Shaping a minibinder against a PadR family regulator

The surface covered by this binder is a patch of beta strands, together with the loops and helix segments that border it. It belongs to a bacterial DNA-binding transcriptional regulator of the PadR family. The binder is an 86-residue miniprotein that lays its first and fourth helices against the patch.

The target sequence is: MAREQLKTLTEPMYYILLTLTDPQHGYGIMQEVDRRTEGRVKIGAGTLYNLLSRFEEENIIVQMAEENRRKIYTITDKGLDILKDEYQRLKQLVSDGRDILEGRRWPNEK

The starting binder sequence is: DSEEFLERIKRVARRMARRKLRSVRREARRLGISDEELERLVEENGVEEYVEQVRKAKNVREVGEAAQAVFRGFKRTLRQIAERAQ

This is the structural model for those sequences.
């Protein structure tokens, strides 16, 4: 029986995969997510390594090397497809709400 | 695109391998192993064949597998250098 593919990403998952479009080790992922989101998203080490383990098991990322006892990961083609699909989903959500949220006047907008 | 992405990952893999080779050469020289002997050990451990597999890889998963093999080859080489220096 075919396993259902991961369809949506949590916010940490999204930023981890964005970061891994360039090969990187775990600490570097946390730094880049913090930098990219200007501190809005902080990923704890425990959460990070649990997600990396899951992504590796599901072939969403692959270990590329181990340098100085640090594992270097990169996103796979499968992972990139998942990331791109999530990006498109998010764009569609924004588009679907635009006429309501940007196209109407709300009580506190004067 | 996916073709540009794959080639970028291959470039990173090759850069990492070159950096590791420089590190291995420094260690060999520190331990008195000639450049010629080091080159033979690197060859015997299949490093050049694995680097070629990086070049030929058709997707990122294959790059990852080949890159890991390169590093395992260097790891074996380092072990042998240390044994010869004893």
């Amino acid at each position: 029986m075919a396993r259902e593919q991961l369809k949506t990403l949590t916010e940490p998952m999204y930023y981890i995969l964005l970061t891994l479009t360039d090969p990187q080790h775990g600490y570097g992922i946390m730094q880049e997510v913090d930098r990219r989101t200007e501190g809005r998203v902080k990923i704890g080490a425990g959460t990070l390594y649990n997600l990396l383990s899951r992504f590796e098991e599901e072939n969403i990322i692959v270990q590329m090397a181990e340098e100085n006892r640090r594992k270097i990961y990169t996103i796979t083609d499968k992972g990139l497809d998942i990331l791109k699909d999530e990006y498109q989903r998010l764009k569609q959500l924004v588009s679907d709400g635009r006429d309501i949220l940007e196209g109407r006047r709300w009580p506190n907008e004067k | 695109d996916s073709e540009e992405f794959l080639e970028r990952i291959k470039r990173v893999a090759r850069r990492m391998a070159r950096r590791k080779l420089r590190s291995v050469r420094r260690e060999a020289r520190r331990l008195g192993i000639s450049d010629e002997e080091l080159e033979r050990l690197v060859e015997e451990n299949g490093v050049e064949e694995y680097v070629e597999q990086v070049r030929k890889a058709k997707n990122v998963r294959e790059v990852g597998e080949a890159a890991q093999a390169v590093f395992r080859g260097f790891k074996r080489t380092l072990r042998q250098i240390a044994e010869r220096a004893q």

All structures and binding outcomes here are computational estimates, and none has been measured. Each mutant is compared with the template, meaning the best design so far, which at first is the starting binder.

The first mutant combines N59K and V63L. Binder N59, in a loop, only grazes target D77, while V63 in helix 4 has no lasting contact with the target. The pair ranks far lower, and the template stays. The mutant cannot be placed reliably on the target, so contacts offer no explanation, and neither mutation can be singled out.

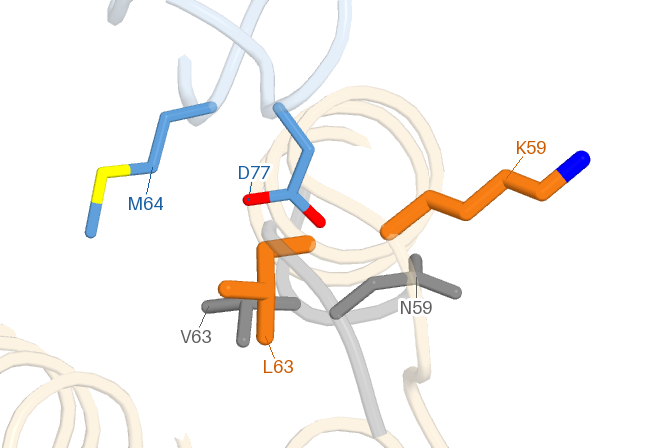
N59K and V63L laid onto the template's pose near target M64 and D77, with old side chains in gray, new ones in orange and target residues in blue. Here and below, any dashes link polar atoms that lie close in one sampled model; the text follows the consensus of the predictions, so the two can differ.

R61L changes a helix 4 arginine that just brushes target V62. The calculation favors this mutant, and it becomes the template. Leucine rests against target N59 and V62, and neighboring binder V60 gains a backbone hydrogen bond to target D77, although binder M16 and F71 lose touch with target M64 and E67, respectively. Leucine probably seats this end of the helix more snugly.

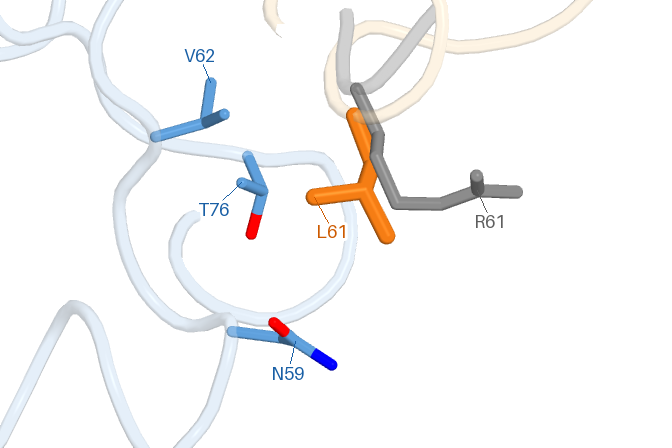
R61L beside target N59, V62 and T76.

L61V shortens the leucine that lies against target N59 and V62. It ranks worse, so leucine is kept. Valine touches target T76 instead, and the backbone hydrogen bond from binder V60 to target D77 disappears. Both side chains are hydrophobic, which suggests that reach and shape matter here.

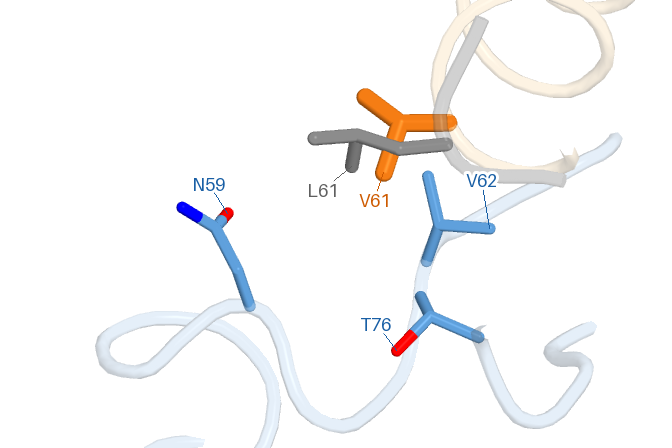
L61V with target N59, V62 and T76.

In helix 1, F5M replaces a ring that sits against target I75 and L80. The mutant is inferior by the score. Methionine keeps L80 but trades I75 for target D77, while binder I9 picks up target T74. A flexible chain may cover this hydrophobic spot less well than a broad, rigid ring.

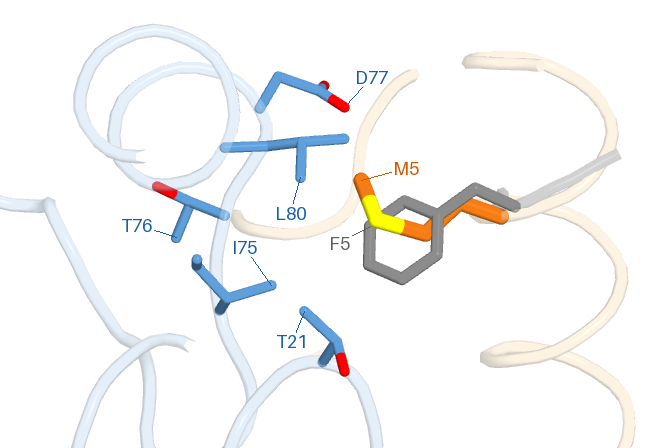
F5M among target T21, I75, T76, D77 and L80.

V60W alters a helix 4 valine that contacts target T76 and makes a backbone hydrogen bond to target D77. The calculation strongly disfavors it. No dependable bound arrangement emerges. A backbone hydrogen bond requires a close approach, so there is plausibly too little room for tryptophan.

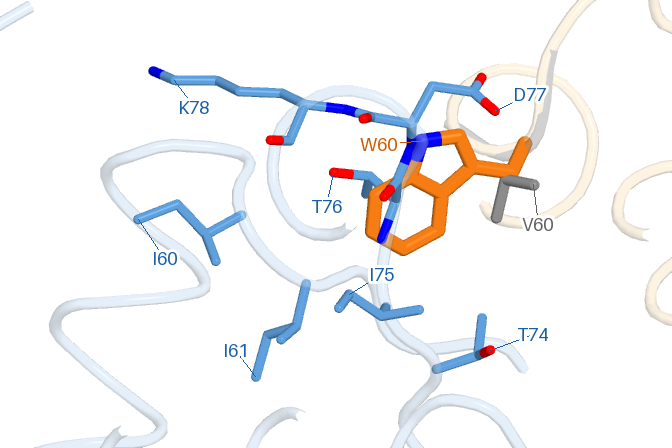
V60W laid onto the template's pose near target T74, I75, T76 and D77.

I9V trims a helix 1 isoleucine that spans target P23 and M64. This mutation is predicted to diminish binding. Valine retains M64 but no longer reaches P23, so the missing carbon appears to be what lets the side chain bridge the target's loop and strand.

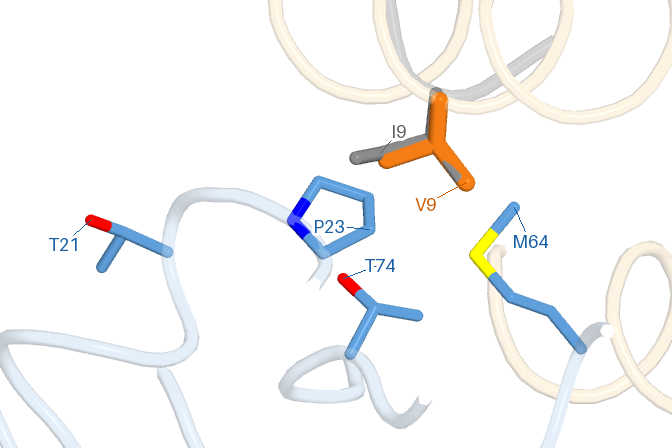
I9V facing target T21, P23, M64 and T74.

The next mutant pairs A13I with L61R. Binder A13, in helix 1, lies at the edge of contact with target M64, and L61 rests on target N59 and V62. The combination ranks far worse. Its position on the target is uncertain, leaving no new contacts to read. Because L61R restores the original arginine, this is simply the starting binder plus A13I. That binder has a defined interface, which points to isoleucine as an added problem, perhaps through crowding near target M64.

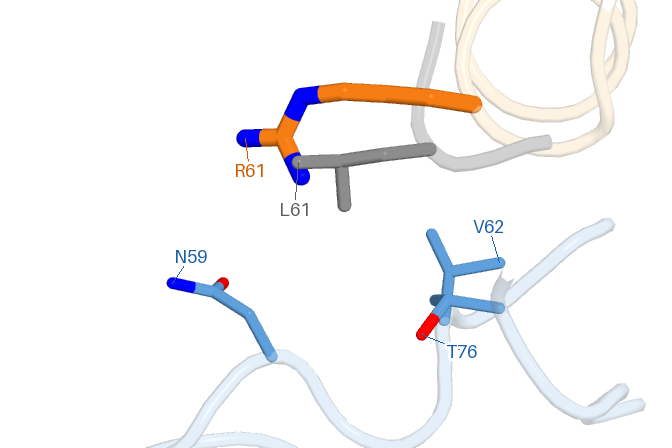
The L61R mutation of the pair, with target N59, V62 and T76.

I9G removes the side chain that bridges target P23 and M64. The predicted loss of binding is large. Glycine keeps only a faint contact with M64. The trend from isoleucine through valine to glycine fits a need for hydrophobic bulk, and glycine may also loosen the helix.

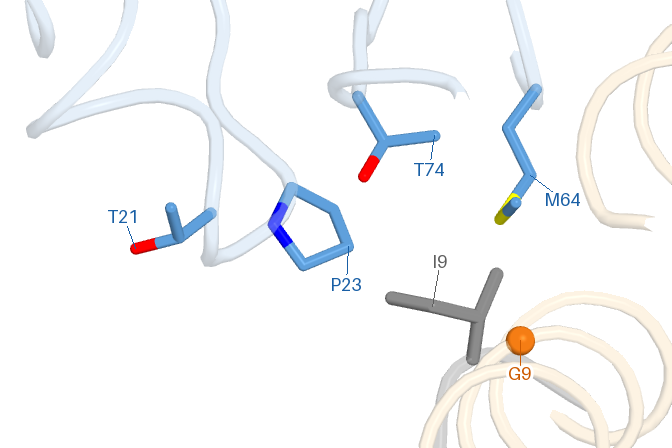
I9G opposite target T21, P23, M64 and T74.

R8I replaces a helix 1 arginine that hydrogen bonds to the backbone of target T21 and forms a salt bridge with target D22. This mutant ranks much lower. Isoleucine finds no consistent partner, and binder V60 loses its backbone bond to target D77, although binder F5 gains contact with T21. This polar site probably calls for a long, positive hydrogen bond donor.

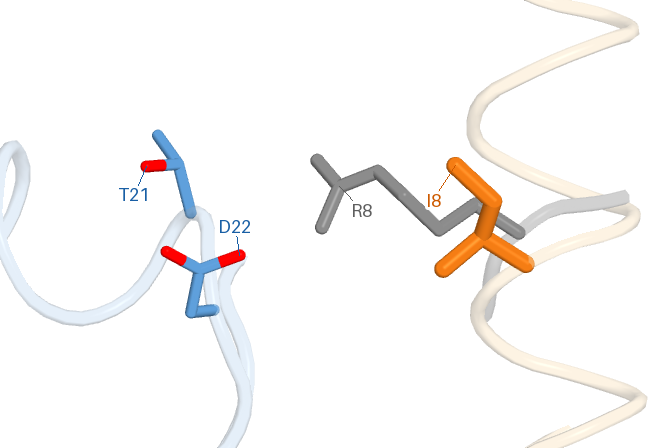
R8I next to target T21 and D22.

I9F and A67S come together. Binder I9 touches target P23 and M64, and A67 meets the same methionine from helix 4. The pair is strongly disfavored, leaving R61L as the template's only mutation. Phenylalanine contacts target T21, P23 and T74 but leaves M64. Serine stays against M64 and hydrogen bonds to its backbone, and binder F71 regains target E67. Added contacts evidently need not mean a better fit. The ring may be too bulky for the space isoleucine fills, but this mutant does not separate the two mutations.

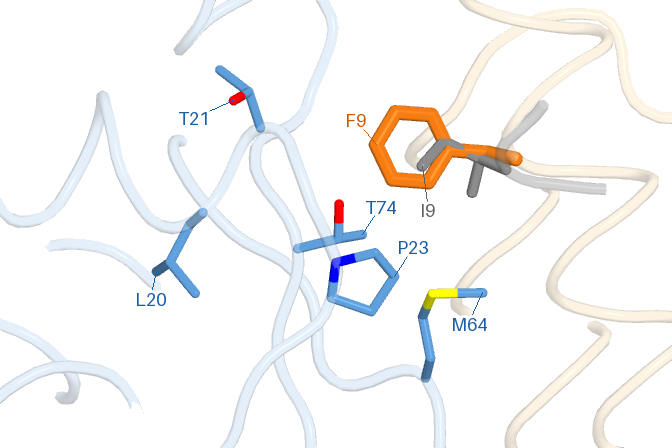
The I9F mutation of the pair, with target L20, T21, P23, M64 and T74.

Q68N shortens a helix 4 glutamine that leans on target Q63 and hydrogen bonds to its backbone. The change is predicted to boost binding and joins R61L in the template. Asparagine bonds to the side chain of Q63 instead and lies against both Q63 and target M64. Its main chain hydrogen bonds with that of M64, as in the starting design, and binder M16 recovers its contact with M64. The shorter amide likely lets the helix settle closer to the strand.

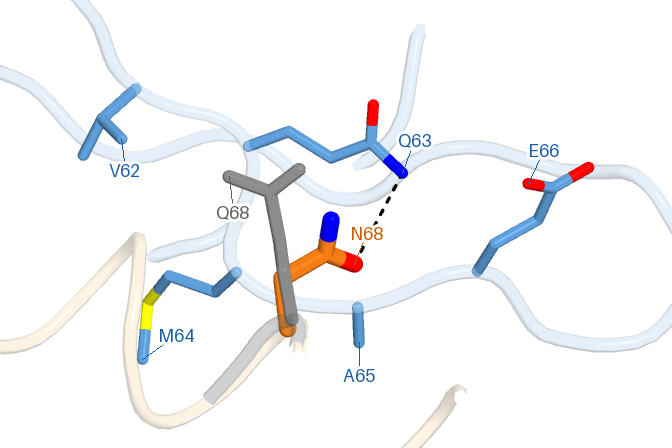
Q68N along target V62, Q63, M64, A65 and E66.

G64A adds a methyl group where binder helix 4 skims target V62, Q63 and M64. By the score, the result is far inferior. Alanine presses on V62, and binder V12 gains target M64, but binder V60 and L61 lose their packing against target D77 and N59, respectively. The hydrogen bond from binder N68 also shifts from the side chain of target Q63 to its backbone. Alanine usually suits a helix better than glycine, yet here it seems to act as a wedge.

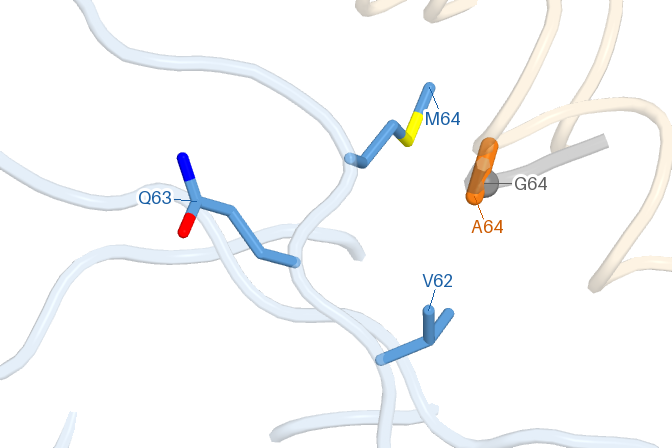
Binder G64A against target V62, Q63 and M64.

Another mutant combines S2K with A67S. Binder S2, at the start of helix 1, has no regular partner on the target, while A67 touches target M64. This pair ranks higher, and both mutations enter the template. Lysine forms a salt bridge with target D81, and serine adds a hydrogen bond to the backbone of M64 while staying packed against it. Either interaction could help. Neither mutation is tested alone, and A67S also occurs in the disfavored pair with I9F, so the credit cannot be divided.

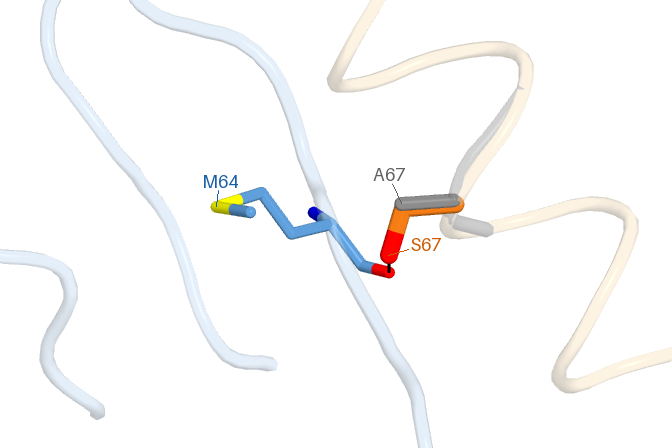
The A67S mutation of the pair, beside target M64.

V12I enlarges a helix 1 valine that rests on target P23. The ranking is essentially unchanged, and the template keeps valine. Isoleucine touches the same proline and nothing new, so its extra carbon apparently finds little to do.

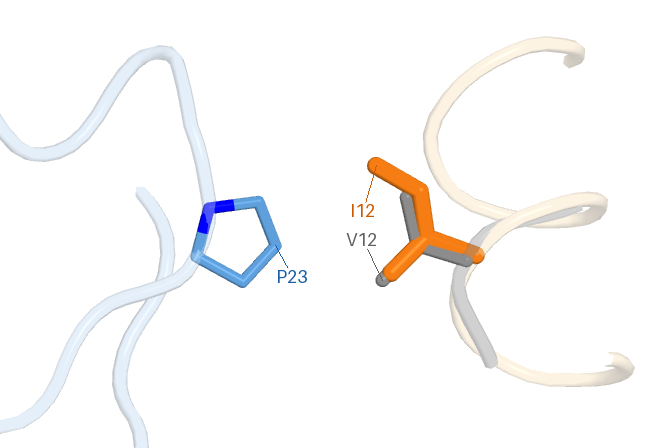
V12I beside target P23.

F5Y adds a hydroxyl to the ring that, in the current template, contacts target T21, I75 and L80. The calculation has no clear preference, so phenylalanine stays. Tyrosine keeps T21 and I75, loses L80, and hydrogen bonds to target T74 and the backbone of I75. The new bonds may only repay the lost packing and the cost of taking a hydroxyl out of water.

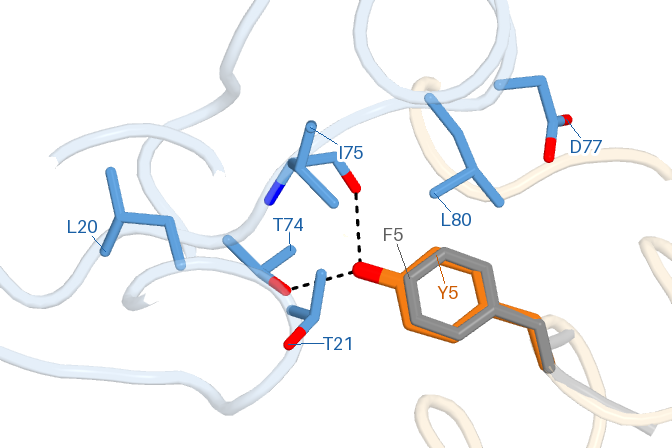
F5Y among target T21, T74, I75 and L80.

L61K puts a charge in place of the leucine that now touches target N59, V62 and T76. The mutant ranks about level with the template and is not carried forward. Lysine keeps only N59. Leucine and lysine both reach that residue, whereas valine and arginine in the earlier designs do not, so this contact may matter more than hydrophobicity itself. The contacts do not explain why arginine misses it.

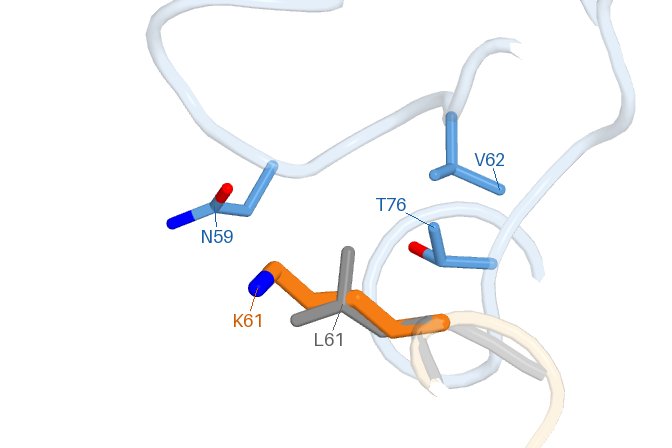
L61K near target N59, V62 and T76.

F71L replaces a helix 4 ring that lies across target A65 and E67. It ranks lower and is set aside. Leucine touches target E66 instead, and the effects spread to helix 1. Binder K20 loses its packing and salt bridge with E67, binder M16 moves from target M64 to A65, and binder I9 and V12 pick up target T74 and M64, respectively. The ring probably helps hold both helices in register along the strand.

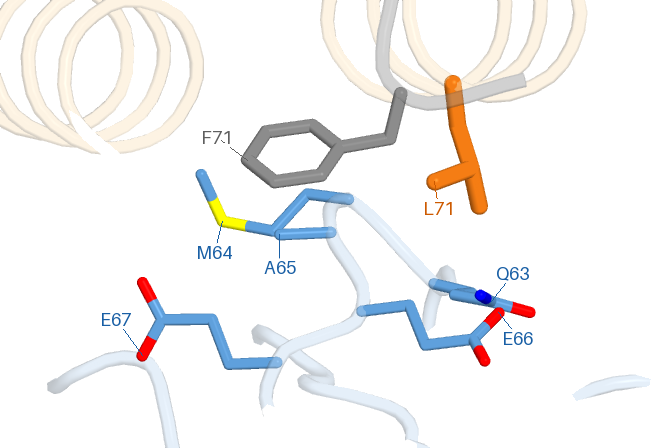
F71L along target Q63, M64, A65, E66 and E67.

The best design overall carries S2K, R61L, A67S and Q68N. It ranks far higher than the starting binder, and its interface is predicted with confidence.

Its sequence is: DKEEFLERIKRVARRMARRKLRSVRREARRLGISDEELERLVEENGVEEYVEQVRKAKNVLEVGEASNAVFRGFKRTLRQIAERAQ

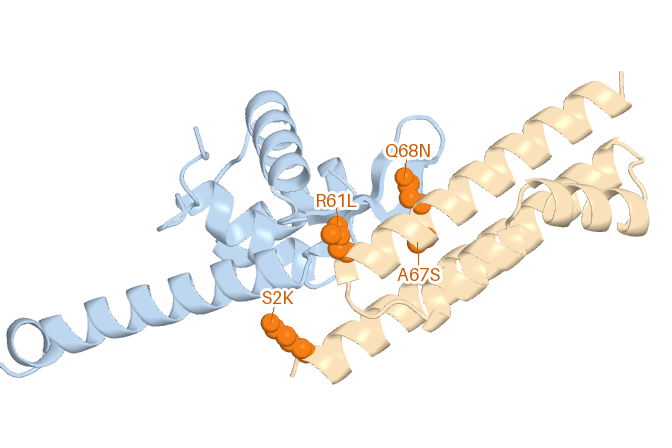
The whole final complex, with the target in pale blue, the binder in pale orange and side chains that differ from the start as orange spheres.

On binder helix 1, the predictions favor closely fitted hydrophobic side chains with positive charges around them. Position 5 prefers an aromatic ring, phenylalanine or tyrosine, against target I75. Position 9 prefers isoleucine bridging target P23 and M64, with valine or isoleucine at position 12 and with binder M16 covering target M64 and I72. Binder R8 is strongly favored over isoleucine beside target T21 and D22. Binder K2 and K20 pair with target D81 and E67, though their separate contributions are unknown.

On binder helix 4, the predictions favor a close approach to the target strand around M64. That means a compact valine at 60, leucine or lysine at 61 to reach target N59, glycine at 64, a short amide at 68 and phenylalanine at 71. Serine at 67 is favored in company with lysine at 2. The changes to avoid are added bulk at binder positions 60 and 64, and probably at 13, a smaller side chain at 9, loss of the arginine at 8, and loss of the rings at 5 and 71.